# Binder variants for a PqqD family chaperone

The target is the HPr-rel-A system PqqD family peptide chaperone from Sphingomonadaceae.

Target sequence: MRYKVAPREALRVVPLDALTLVYHRASGITHIVDAPVPEILEALTEPLDADDLLAKLSETFDLADADPAALAARLDELAAVGLVERL

Starting binder: QNITVYAESLTELDLEQFLEKLRELFREEDGITFEEEEVRQIVLSEYEKNKDRPRLARIKKKQ

Predicted starting complex, target first:
Amino acid sequence: MRYKVAPREALRVVPLDALTLVYHRASGITHIVDAPVPEILEALTEPLDADDLLAKLSETFDLADADPAALAARLDELAAVGLVERL
Amino acid sequence: QNITVYAESLTELDLEQFLEKLRELFREEDGITFEEEEVRQIVLSEYEKNKDRPRLARIKKKQ
């Protein structure tokens, strides 16, 4: 299963210090999130599966307790609210 | 009105930064207002509802 971030026009992303606002225009929902969600959305500008996404994130960050199955579950949650698309 | 919070912690500073940003954005959008105390309560409620969820991964310090 591969995932890609929602189209640029679907979201408004506003970084703060530790948190990031992600406004989903179609639903009107504002998501207040912390790492690694903003980093995941940035990495998914091209389609990746959970294994490739984890590898890509690990190039820049030290990820504790990272597990491809857990990452896939989180991606499914993000897809359910429209922040990512499942391909 | 429709706000979710998925964060490990939510300090008073985080909340004030969020509200300041909302004030800034609403200044730019004529005719749109929000009740600060109502929004604060929603954010706090959403934070408490979701704070105990297992985290996907943690960003470690580089050592």

All structures and outcomes here are computed predictions, with no experimental confirmation.

## 1. A7->V + L25->Y + I59->T

Is this variant predicted to bind better or worse than the starting binder?

Worse, so the start remains the running best. Binder T59 gains a backbone hydrogen bond to target D62 but loses isoleucine's contacts with target A35, E39 and F61. Binder V7 adds target L19, and position 25 moves from target R12 to V14. Lost nonpolar contact may matter, but the whole pose also shifts.

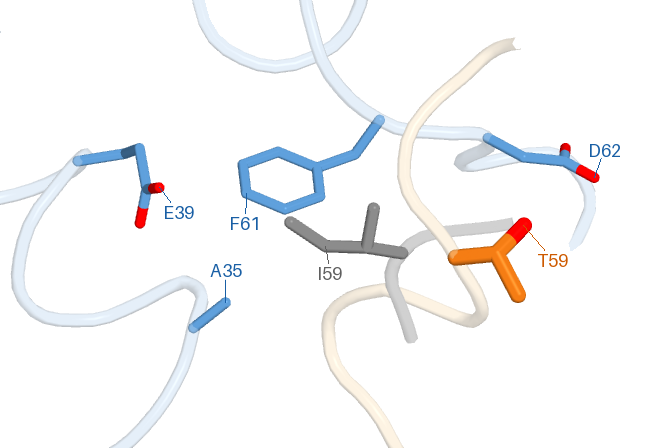
I59->T near target A35, E39, F61 and D62, with the old side chain gray, the new orange and target residues blue. In every panel, a dashed line is a polar contact in that particular model; the discussion ignores those that don't recur across predictions.

## 2. R55->A + L56->S

Does this pair improve predicted binding, or is it a liability?

It is a large liability. Binder R55 forms a salt bridge with target D34, while L56 nestles against target P36, A70, L71 and R74. The variant cannot be placed reliably, plausibly because both charge and hydrophobic bulk disappear.

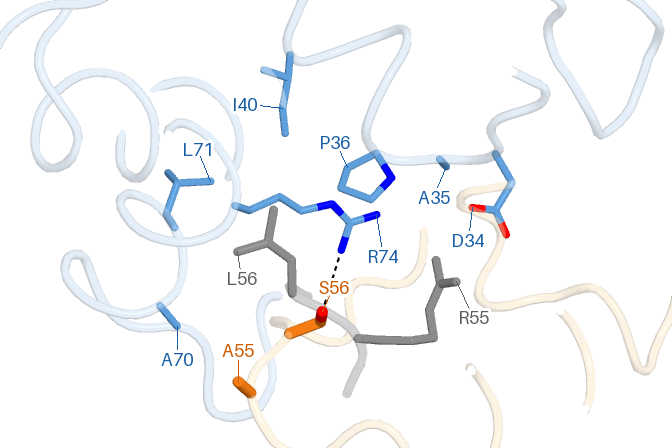
R55->A + L56->S near target D34, P36, L71 and R74.

## 3. R58->T

Would dropping this swap mean missing a better binder?

No; predicted binding falls steeply, leaving no dependable pose. Binder R58 bonds to target A64 through its backbone, which threonine could also do, so the contacts do not explain the loss.

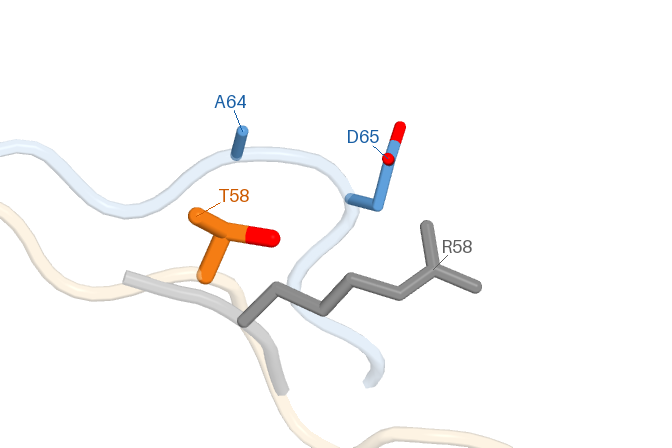
R58->T beside target A64 and D65.

## 4. V43->E + K60->H

Which way is affinity expected to shift?

Sharply downward, with the binder's placement uncertain. Binder V43 rests against target I32, and K60 pairs backbones with target D62. Putting a charge against isoleucine could be costly, as could losing one near aspartate, but neither swap is isolated.

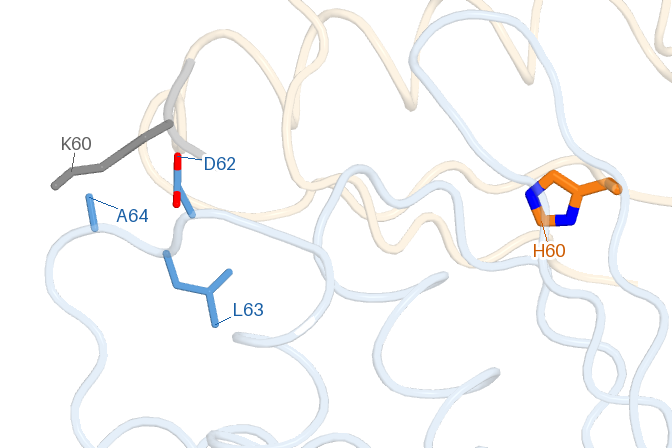
K60->H, overlaid on the earlier pose, near target D62, L63 and A64.

## 5. L10->F + L25->S + R53->K

Do these swaps raise predicted binding?

They lower it greatly. In the running best, binder L10 grazes target L19, L25 leans on target R12, and R53 forms a salt bridge with target E77. Without a trustworthy new pose, the cause stays unclear.

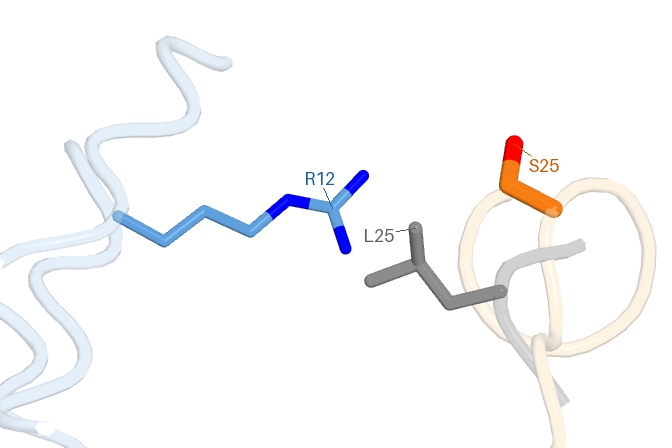
L25->S, overlaid on the earlier pose, beside target R12.

## 6. A7->Y + F18->W

Should this variant be expected to bind better or worse than the running best?

Far worse, and its position on the target is unresolved. Binder A7 lies against target D34, and F18 against target L21 and I32. Both replacements are larger, so crowding is a possible cause.

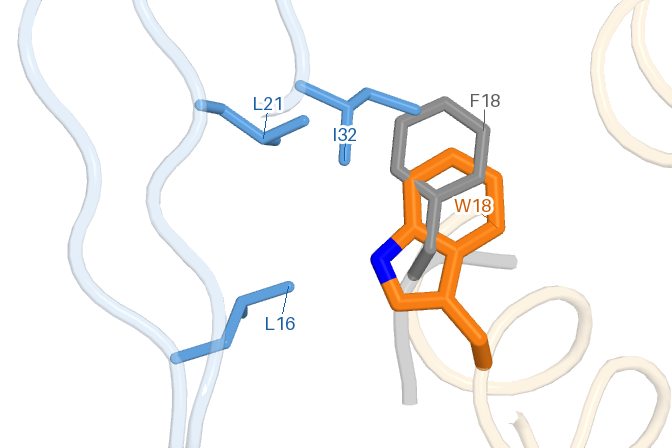
F18->W, overlaid on the earlier pose, near target L16, L21 and I32.

## 7. I3->Q

Is this swap an asset or a liability for modelled binding?

A serious liability, with no reliable placement. Binder I3 only brushes target T30 and I32, so direct contact explains little. Isoleucine favors strands and may support the binder's own fold better than polar glutamine.

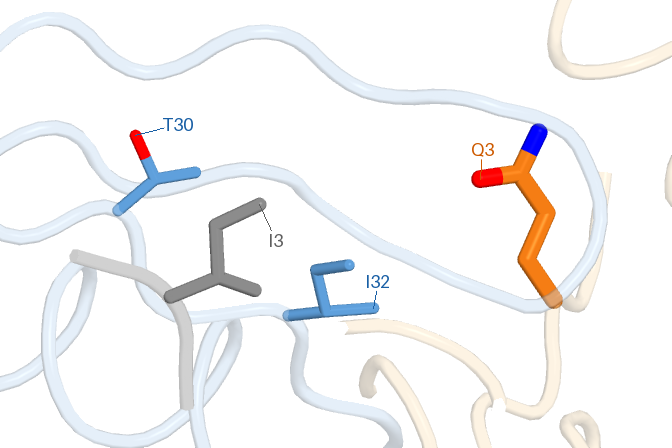
I3->Q, overlaid on the earlier pose, near target T30 and I32.

## 8. I3->N + I59->Y

Would leaving out this pair forfeit a better binder?

No; computed binding declines heavily and the pose is uncertain. Binder position 3 again turns polar, which might suffice. Tyrosine may also fit poorly where I59 meets target A35, E39 and F61.

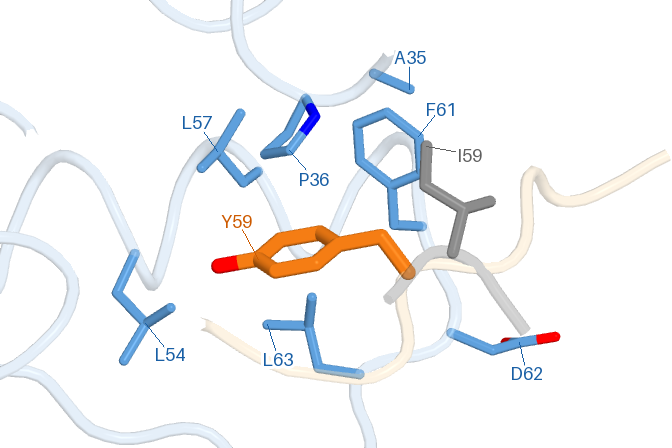
I59->Y near target A35, P36, F61 and L63.

## 9. K21->R + L56->Y

In which direction does predicted affinity move?

Strongly upward, making this the running best. Binder R21 keeps lysine's contacts with target V14 and L16. Y56 retains leucine's partners, reaches target I40 and adds a backbone hydrogen bond to target D67. The ring probably fills this largely hydrophobic pocket better, although the swaps are not separated.

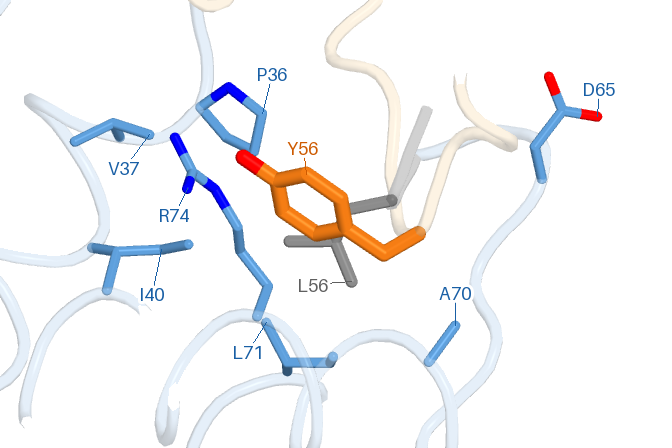
L56->Y among target P36, I40, A70, L71 and R74.

## 10. V5->Y + Y56->V

Does this pair strengthen modelled binding?

It weakens it drastically, and no convincing pose emerges. Valine is probably too short for the pocket binder Y56 occupies between target P36, I40 and L71. Tyrosine at binder position 5 may also crowd target I32.

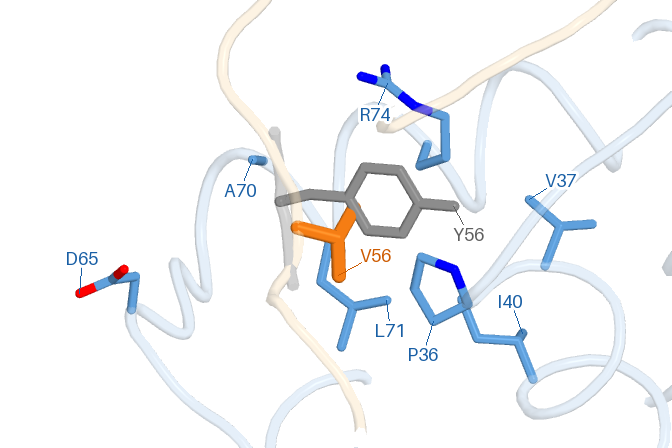
Y56->V among target P36, I40, A70 and L71.

## 11. R21->L + I59->M

Is predicted binding better or worse with these swaps?

Worse. Binder position 21 trades target L16 for target L21, and position 59 trades target E39 for L63. Elsewhere, binder E29 loses its salt bridge to target R12, and both L25 and E29 leave target Y23. Those losses may outweigh new contacts at the binder's tail.

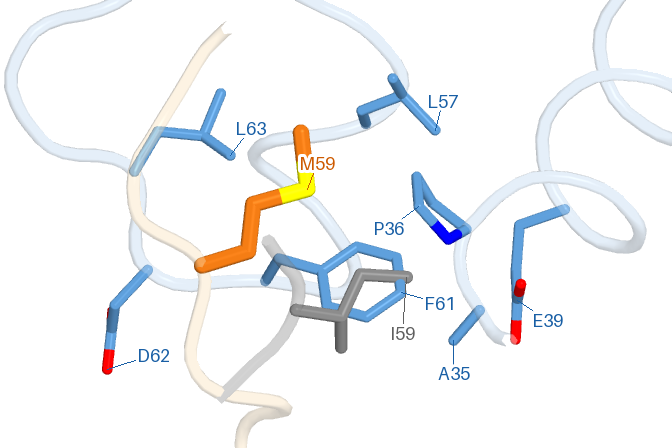
I59->M near target P36, E39, F61 and L63.

## 12. T4->R + A57->M + I59->L

Does this combination help or hurt computed binding?

It hurts badly. Binder R4 keeps the backbone bonds to target T30 and I32, L59 keeps isoleucine's partners, and M57 extends to target L54, L57 and L71. Methionine may disturb its own loop, since binder R55 loses its salt bridge to target D34, but no swap can be singled out.

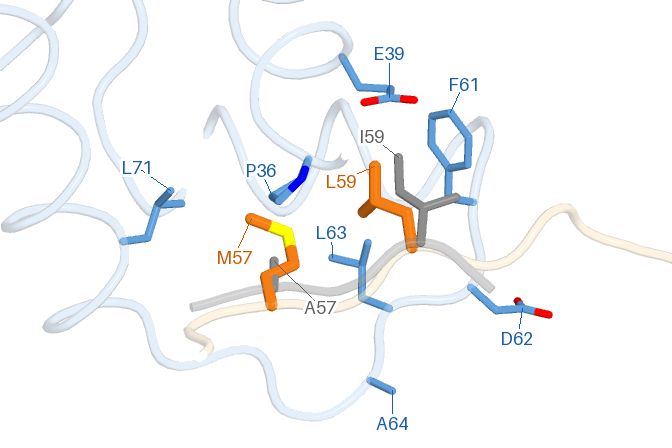
A57->M + I59->L near target P36, F61, L63 and L71.

## 13. Y56->F

Would skipping this swap mean missing a better binder?

Yes; it is predicted to bind better and becomes the running best. Without the hydroxyl, the ring gives up target R74 and reaches target L54 and L57, while the backbone bond to target D67 holds. This leucine-lined pocket appears to suit a wholly nonpolar ring.

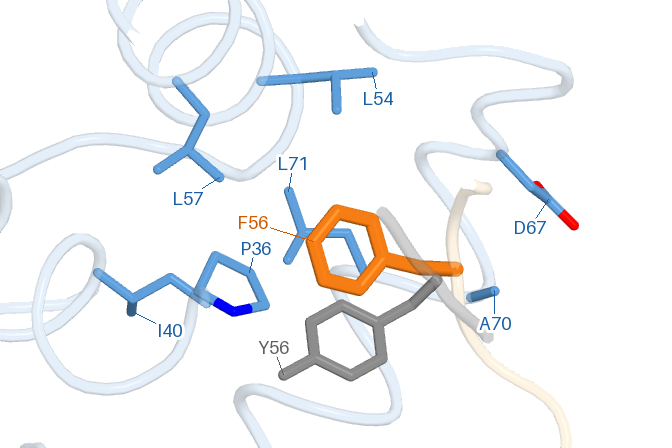
Y56->F among target I40, L54, L57, D67 and L71.

## 14. R21->A + I32->L

Which way should expected affinity go?

Upward, and both swaps carry forward. Binder A21 only skims target V14 and L16, which arginine contacts more fully, and binder position 32 has no lasting target contact before or after. Binder Q17 gains packing against target D17 while F26 loses target Y23. The contacts offer no clear explanation.

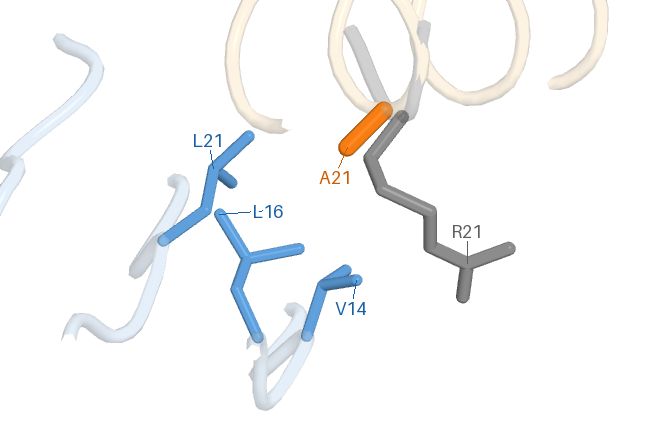
R21->A near target V14, L16 and L21.

## 15. F56->Y + A57->L

Do these swaps increase predicted binding?

No, it is about flat, so the running best stands. Binder Y56 loses target I40, L54 and L57 and the bond to target D67, while binder L57 gains target P36 and L54. The leucine may make up for the ring's lost contacts.

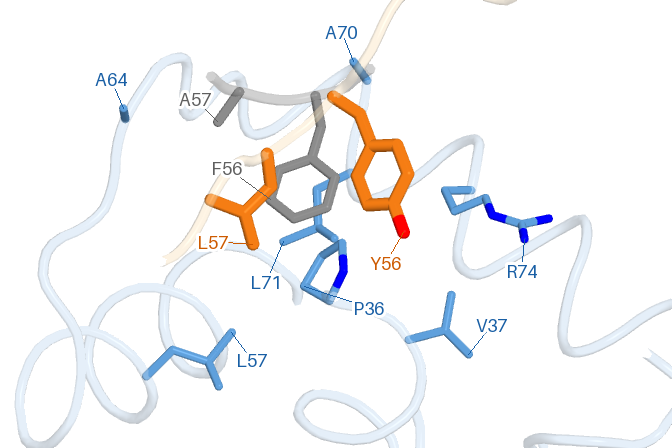
F56->Y + A57->L near target P36, L57, L71 and R74.

## 16. T4->S + Y6->M + R58->K

Is this variant modelled to bind better or worse than the running best?

Far worse. Binder S4 and K58 preserve their predecessors' interactions. M6 keeps its backbone bonds but exchanges target R74 for H31, V33 and L78. Losing the ring might matter, though the contacts hardly account for so large a drop.

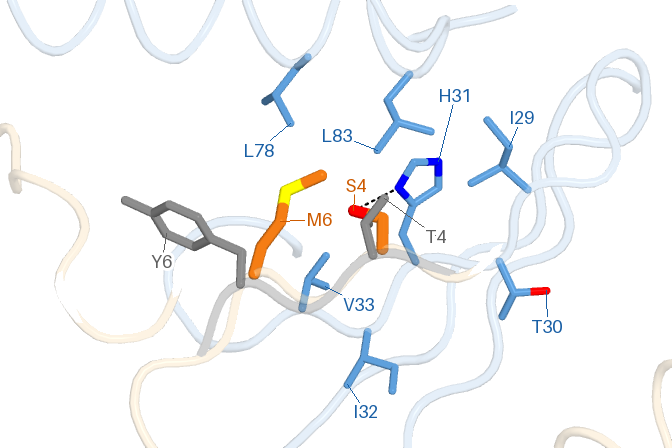
T4->S + Y6->M near target T30, H31, V33 and L78.

## 17. F18->V + D30->L + K60->R

Does this set improve predicted binding, or is it a liability?

It improves it and becomes the running best. Binder V18 keeps target I32 but releases target L21 and T30, while binder A21 and L22 settle against target L21. Binder L30 lightly touches target Y23, and R60 keeps the backbone bond to target D62. The smaller residue at 18 may let the helix repack, but its share is not isolated.

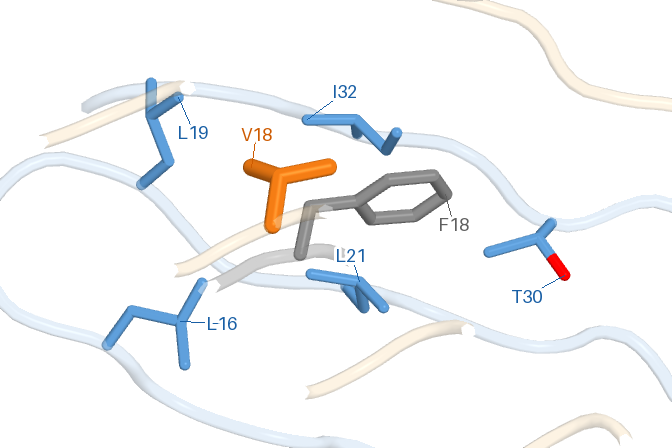
F18->V near target L16, L21, T30 and I32.

## What the target wants

Variant 17 is the overall best, predicted to bind far better than the start. It carries F18->V + K21->A + D30->L + I32->L + L56->F + K60->R.

Final binder: QNITVYAESLTELDLEQVLEALRELFREELGLTFEEEEVRQIVLSEYEKNKDRPRFARIRKKQ

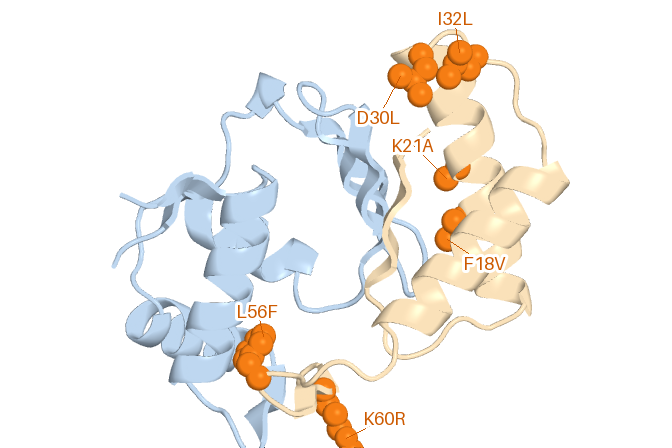
The final complex, with the target pale blue, the binder pale orange and side chains that differ from the start as orange spheres.

The predictions favor a binder that pairs backbones with the target along two strands: binder positions 2, 4 and 6 with target T30, I32 and D34, and binder positions 58 and 60 with target A64 and D62. Side chains still matter there, since I3->Q and R58->T each do great harm alone.

The clearest side-chain preference is an aromatic ring at binder position 56, ideally phenylalanine, in the pocket of target P36, I40, L54, L57, A70 and L71. On the binder's first helix, the best design sets nonpolar V18, A21 and L22 against the patch of target L16, L21 and I32. Complementary charges surround these contacts: binder E28 and E29 meet target R12, R53 meets target E77, and R55 meets target D34.

Combined swaps give less certain guidance. They favor keeping binder Y6 and I59, and avoiding small residues at 56, bulky rings at 5 and 7, tryptophan at 18 and a negative charge at 43.